# Reshaping a minibinder against ribosome-binding factor A

Ribosome-binding factor A is a bacterial protein that helps the small ribosomal subunit mature. The site considered here spans a helix bearing both acidic and hydrophobic side chains, neighboring beta strands, and a helix near the C-terminus.

Target sequence: MNNNKPYSRLERINNQILSIIGDAFIERMPSSEFGLLTISRVKVSSDLRNADIFYTVFNPQKTKKELNIAINKKRKFFRKILSIKMQTKNIPDLSFYYDDTFEYQNHLNELFKKINIK

Starting minibinder, 94 residues: QSLEEFFKEFAEENPDERFEELFAELQLISRFIARIRRLKGRKVKKAIEEGKEEEAIEIKKRLNKLLRQAKETKKEIIGLLIEIIEEKIKEEEQ

The binder meets this site mainly through helix 2, with support from helix 3. Each round applies a set of swaps to the baseline, meaning the best design so far. All structures and outcomes here come from computation, not from measurement.

## The target's acidic helix

Round 1 tries L63Y + L66I, and the variant is a poorer predicted binder. Binder Leu66 rests against target Ile26, whereas Ile66 only grazes target Ile26, Ser31 and Leu36. Nearby on helix 3, Tyr63 packs against Ile26 more fully than Leu63 does, but binder Glu25 loses its hydrogen bond to the backbone of target Gln105. The added ring may not make up for these losses, and neither swap is kept.

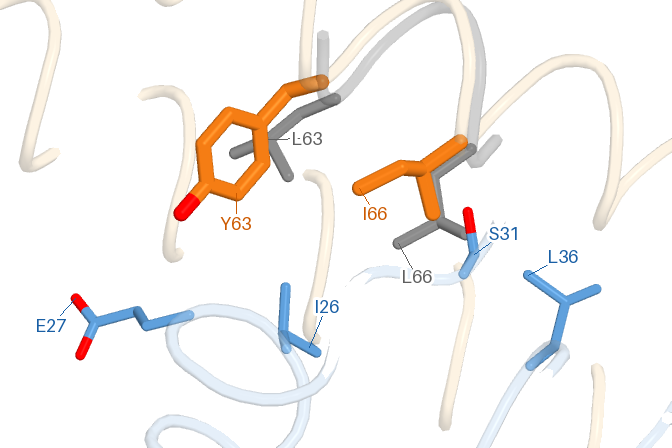
L66I and L63Y near target Ile26, Glu27, Ser31 and Leu36, with old side chains gray, new ones orange and target residues blue. The close-ups each come from a single predicted structure, whose polar contacts are dashed; the text counts only contacts that most of the models share.

Round 2, L28M + R35Y + R42Q, is strongly disfavored by the calculation. In the baseline, binder Leu28 nestles among target Thr38, Ser40, Phe58 and Phe102. Binder Arg35 lies over target Gly22 and Ile26, hydrogen bonds to the Ser19 backbone and, like binder Arg42, forms a salt bridge with target Asp23. The variant cannot be placed reliably, so the damage cannot be traced to any one of these helix 2 swaps.

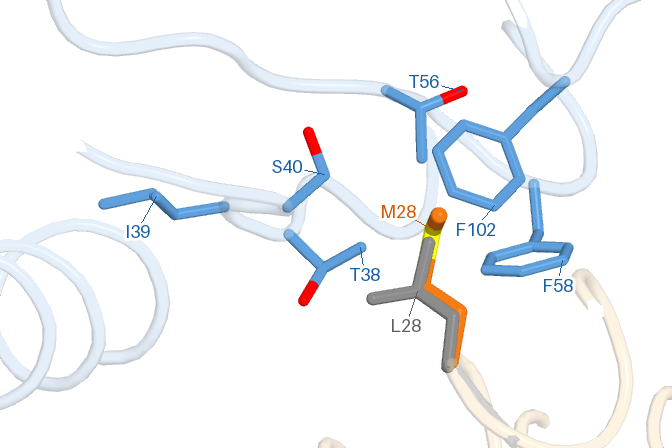
L28M laid onto the earlier design's pose, among target Thr38, Ser40, Phe58 and Phe102.

In round 3, R42I + E83Q comes out about level, and the baseline stands. Binder Ile42 gives up the salt bridge to target Asp23, while position 83 on helix 3 skims target Phe112 with either side chain. That salt bridge therefore seems dispensable.

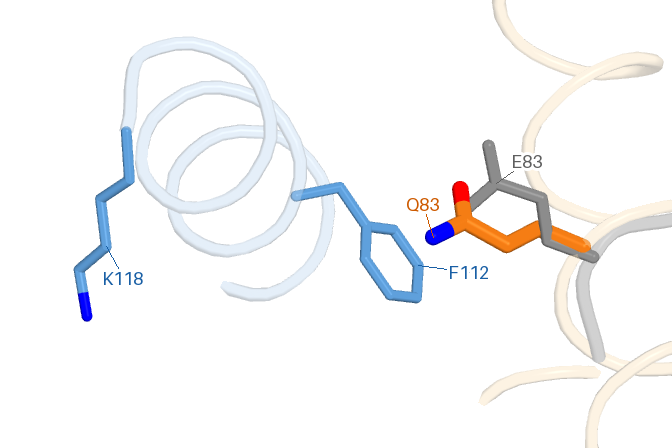
E83Q with target Phe112 and Lys118.

Round 4 makes E17R + R35F and falls far behind in the prediction. No trustworthy pose emerges. Since binder Glu17 has no stable target contact, suspicion falls on position 35, where a rigid ring may fit poorly in the space that arginine's flexible chain occupies over target Gly22 and Ile26.

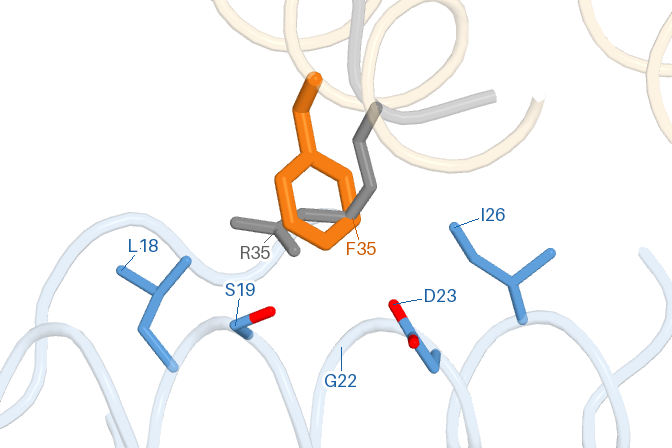
R35F beside target Ser19, Gly22, Asp23 and Ile26.

## The target's strands and their surroundings

Round 5 introduces R18L + F32Q + T73V, giving a better predicted binder that becomes the baseline. Binder Phe32 lies against target Ile26, Leu36 and Thr38. Gln32 keeps the Leu36 and Thr38 contacts and adds a hydrogen bond to the backbone of target Leu37, while binder Ile36 takes up packing against Ile26. An amide can satisfy exposed backbone groups on a strand, which a phenyl ring cannot.

Binder Val73 meets target Phe58 as threonine does, but offers the ring a wholly nonpolar surface. Binder Leu18 drops arginine's contact with target Tyr104. Binder Glu25 also loses its hydrogen bond to target Gln105, and binder Leu66 its packing against Ile26. No single swap can be credited with the net gain.

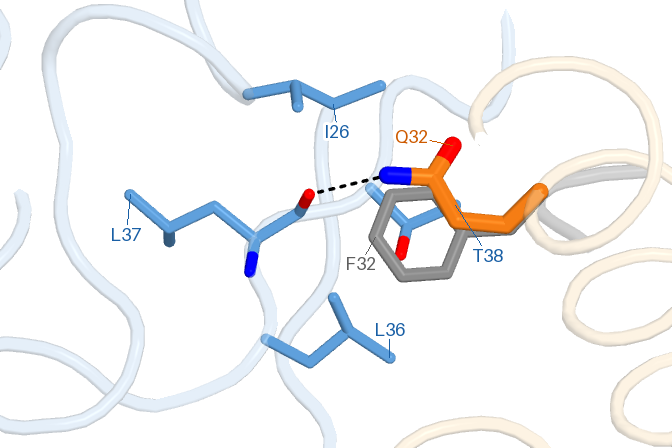
F32Q with target Ile26, Leu36, Leu37 and Thr38.

Round 6, A24S + R62K + E83I, leaves the prediction essentially unchanged and is not carried forward. Binder Ala24 only brushes target Phe102, and binder Arg62 only brushes target Ile26 and Glu27. None of the new side chains holds a steady contact, so little seems to be at stake.

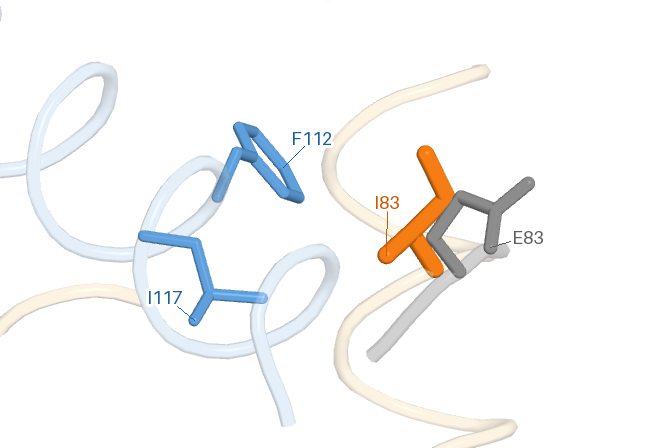
E83I with target Phe112 and Ile117.

Round 7 tests R35P + G79K, which the calculation heavily disfavors. Binder Pro35 retains only a faint touch on target Asp23 and Ile26, and position 79 stays out of contact. The pose shifts: binder Arg38 replaces Arg42 as the partner of Asp23, binder Arg31 reaches the backbone of target Ile39, and binder Leu39 leaves Asp23. Proline lacks the backbone NH that a helix needs, so it may distort helix 2 as well as remove packing.

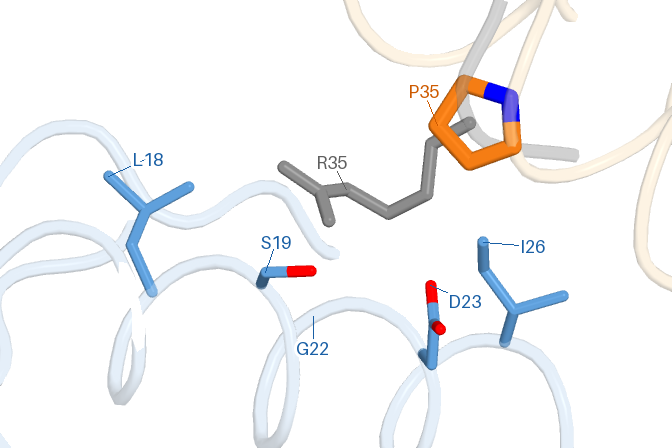
R35P beside target Ser19, Gly22, Asp23 and Ile26.

In round 8, E76N + E83Q roughly ties with the baseline, which stays. Neither helix 3 position engages the target consistently before or after, which probably explains why removing their charges matters so little.

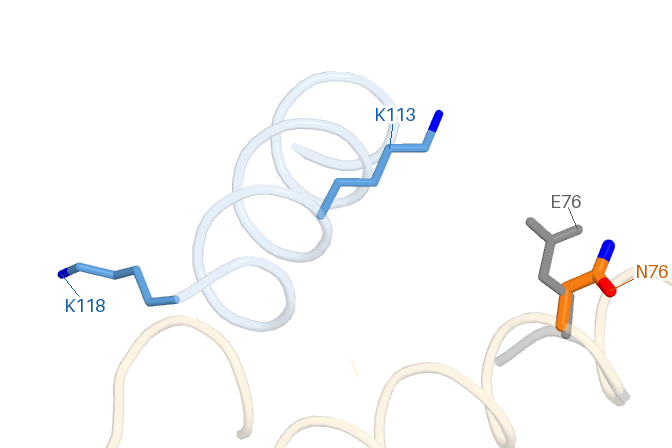
E76N with target Lys113 and Lys118.

Round 9, E21L + L22S + L28W, yields a much poorer predicted binder with no dependable pose. In the baseline, binder Glu21 contacts target Tyr104 and the Gln105 backbone, while binder Leu22 has no lasting contact. Tryptophan may be too bulky for Leu28's place between the target's strands and Phe102, though the other swaps could contribute.

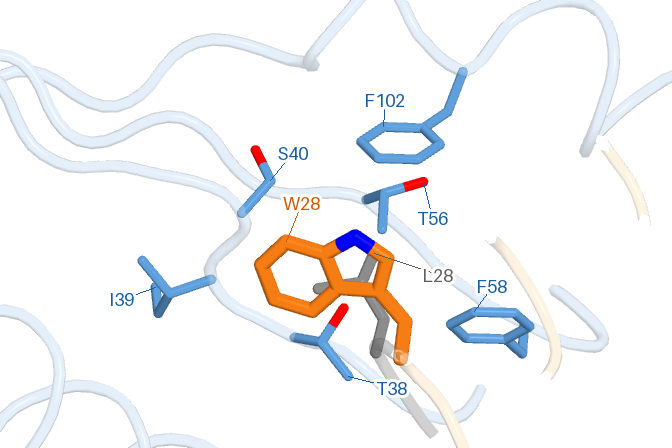
L28W among target Thr38, Ser40, Phe58 and Phe102.

With A24G + Q32K + R35I, round 10 comes out far behind in the prediction. The variant's placement is too uncertain to read contacts from, but each swap has a plausible cost. Glycine can loosen helix 2, lysine replaces the amide bonded to the backbone of target Leu37, and beta-branched isoleucine may lie awkwardly over target Gly22.

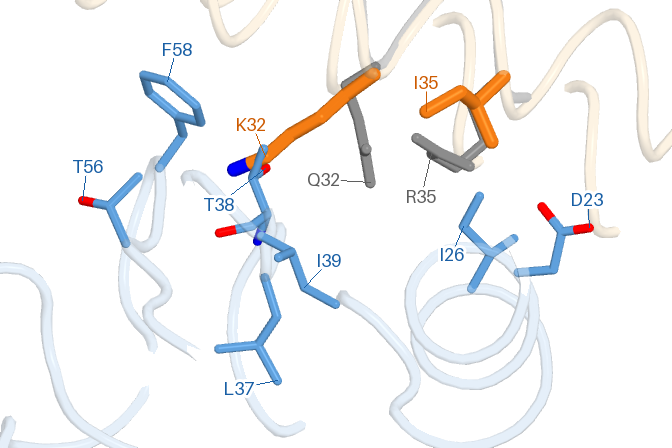
R35I and Q32K laid onto the earlier design's pose, near target Asp23, Ile26, Leu37 and Thr38.

## Binder helix 3 near target Ser31

Round 11 pairs L22N + L66F and is strongly disfavored by the calculation. Binder Asn22 gains just a glancing contact with target Gln105. Binder Leu66, which in this baseline rests on target Leu36, gives way to a ring that lies against target Ile26, Pro30 and Ser31 instead. Binder Gln32 also loses its packing against Leu36, suggesting that the new contacts are a poor trade for covering that strand residue.

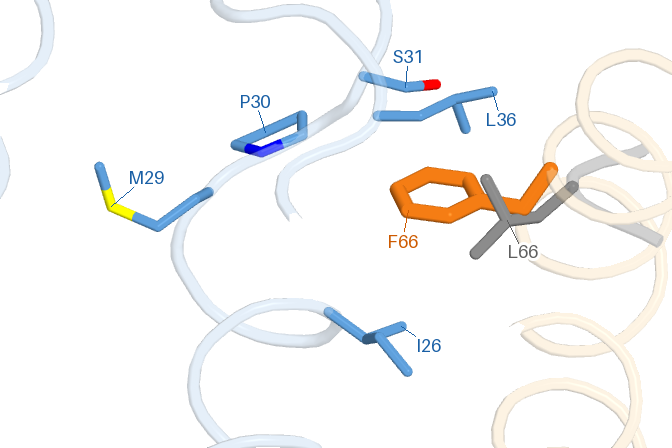
L66F with target Ile26, Pro30, Ser31 and Leu36.

Round 12, Q69E + E83V, comes out ahead in the prediction, and both swaps enter the baseline. Binder Glu69 hydrogen bonds to target Ser31 just as glutamine does, and position 83 has no steady contact either way. A carboxylate may accept the serine's hydrogen bond more strongly, but the contacts themselves do not explain the gain.

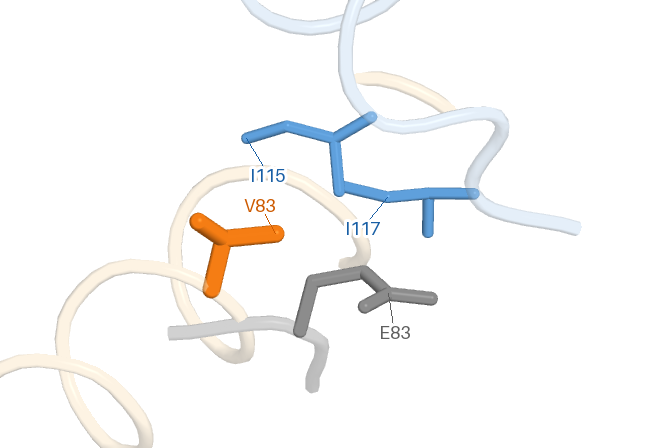
E83V with target Ile115 and Ile117.

## The target's C-terminal helix

Round 13 brings E25D + R35M + L80A, which is favored by the calculation and becomes the baseline. Binder Asp25 keeps glutamate's contact with target Phe102, adds packing against Tyr104 and hydrogen bonds to His107. Binder Met35 still covers target Gly22 and Ile26, without arginine's salt bridge or hydrogen bond. Set beside the tyrosine, phenylalanine, proline and isoleucine variants, this suggests that a long, flexible chain matters more here than charge.

The pose also shifts. Binder Leu80's packing against target Phe112 gives way to Ala80's light touch on Leu108 and Leu111. Binder Leu18 moves from target Leu108 onto His107, Glu110 and Leu111, and binder Gln32 loses its hydrogen bond to target Leu37. The gain may come from this new seating as a whole.

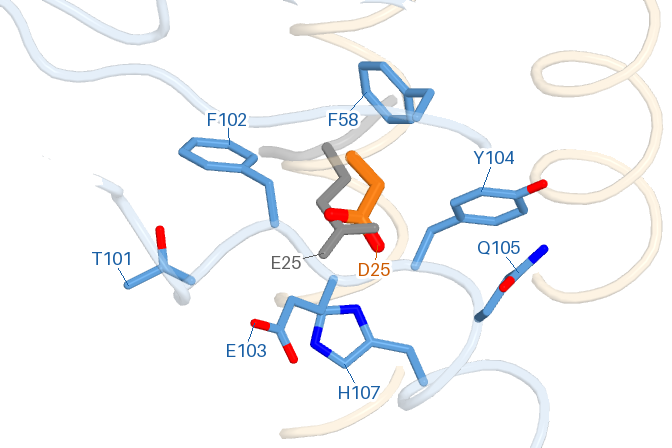
E25D with target Phe102, Tyr104, Gln105 and His107.

In round 14, L18Y + E87Q is neither favored nor disfavored, so the baseline holds. Binder Tyr18 keeps target Glu110 and Leu111 and exchanges His107 for Lys114, while binder Val83 loses Leu111. Binder position 87 trades a marginal contact with target Lys118 for one with Ile115. These changes appear to balance.

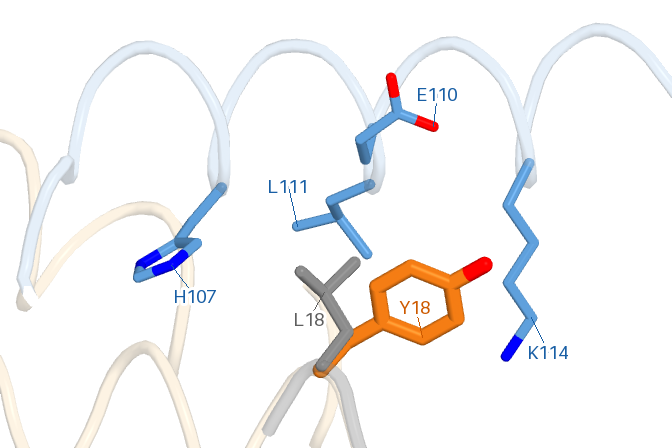
L18Y with target His107, Glu110, Leu111 and Lys114.

Round 15, E21M + E87Q, gives a comparable predicted binder and is not kept. Binder Met21 preserves the packing against target His107 and removes a negative charge close to target Glu110, while binder Gln87 merely skims target Leu111 and Ile115. Relieving the repulsion brings no evident benefit, perhaps because water already screens it.

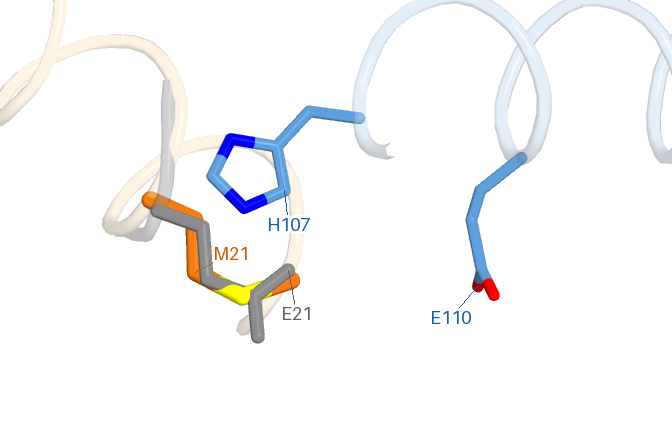
E21M beside target His107 and Glu110.

Round 16 applies L18F + R31H + L63P and lands far behind in the prediction. Binder Arg31 packs against the target's Leu18 and hydrogen bonds to the backbone of target Ile39 and Ser40; the shorter histidine hardly reaches this surface. Binder Pro63 loses a faint contact with target Ile26 and may disrupt helix 3. In the shifted pose, binder Phe18 slides to target Lys114 and Ile115, binder Glu21 and Leu22 move from target His107 to Leu111, and binder Asp25 leaves target Tyr104. Any of the swaps could share the blame.

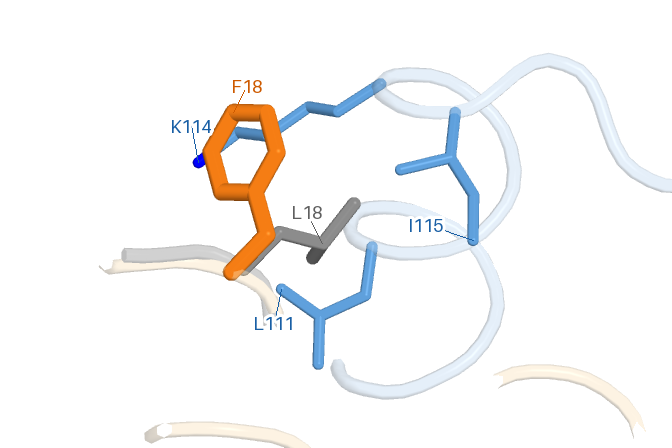
L18F with the old binder laid onto the new pose, near target Leu111, Lys114 and Ile115.

## The central face of binder helix 2

Round 17, E21I + L28R + Q32H, is a much poorer predicted binder. Binder Arg28 contacts target Thr56 and Phe102 but abandons Thr38, Ser40 and Phe58. Binder Ile21 moves from target His107 to Tyr104, and binder His32 adds target Ile26. Although unchanged, binder Arg31 loses its packing and backbone hydrogen bonds. A long, charged side chain in leucine's partly hydrophobic niche is a plausible cause, though not an isolated one.

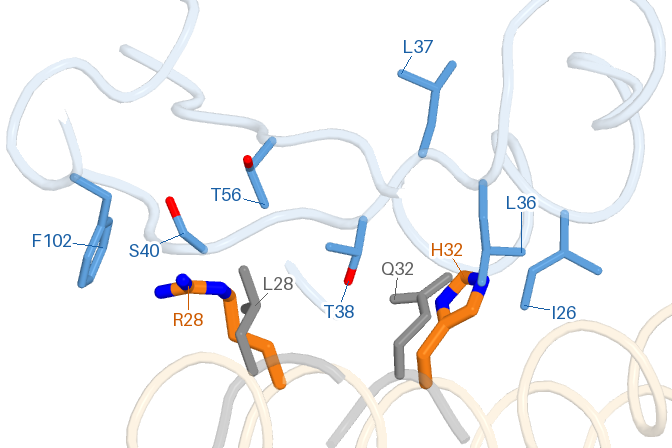
L28R and Q32H with target Ile26, Leu36, Thr38, Thr56 and Phe102.

Round 18 tries R31F + L39V + E69G, and the calculation disfavors it by a wide margin. With no credible pose, only the old contacts offer clues. Phenylalanine cannot reproduce binder Arg31's hydrogen bonds to the strand, valine shortens binder Leu39's reach toward target Asp23, Ile26 and Glu27, and glycine removes the side chain bonded to target Ser31.

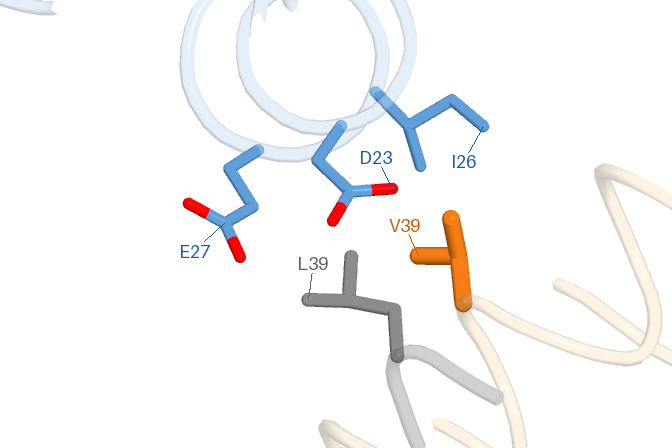
L39V beside target Asp23, Ile26 and Glu27.

## The whole interface

The best design is the baseline from round 13, carrying R18L + E25D + F32Q + R35M + Q69E + T73V + L80A + E83V. It is a far better predicted binder than the start, and its interface is modelled with confidence.

Final sequence: QSLEEFFKEFAEENPDELFEELFADLQLISRQIAMIRRLKGRKVKKAIEEGKEEEAIEIKKRLNKLLREAKEVKKEIIGALIVIIEEKIKEEEQ

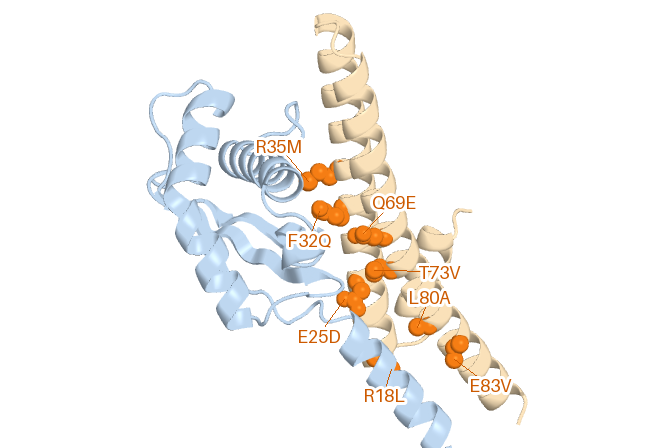
The final complex, with the target pale blue, the binder pale orange and side chains that differ from the start as orange spheres.

Along the target's strands, the predictions favor a leucine at binder position 28, with nonpolar Ile29 and Val73 joining it against target Phe58. They favor polar partners alongside: binder Arg31 bonded to the strand backbone, and binder Gln32 over target Leu36 and Thr38. Binder Leu66 also covers Leu36, and binder Glu69 supplies an acceptor for target Ser31.

On the acidic helix, the favored design covers target Ile26 with flexible Met35 and aliphatic Ile36 and Leu39. Binder Arg42 and Lys43 pair with target Asp23 and Glu27, though Arg42 appears expendable in the starting design. Toward the target's C-terminus, binder Asp25 and Glu76 hydrogen bond to target His107 and Tyr104, respectively. Hydrophobic binder residues Leu18, Val83 and Ile84 gather around target Leu111, and binder Glu91 pairs with target Lys118.

The predictions disfavor variants that replace binder Leu28, Arg31 or Leu66, put a ring or beta branch at position 35, or introduce proline or glycine into the contacting helices. Because these swaps all come in combination with others, each warning is an inference. Simply removing charges at the rim leaves the predictions about where they are.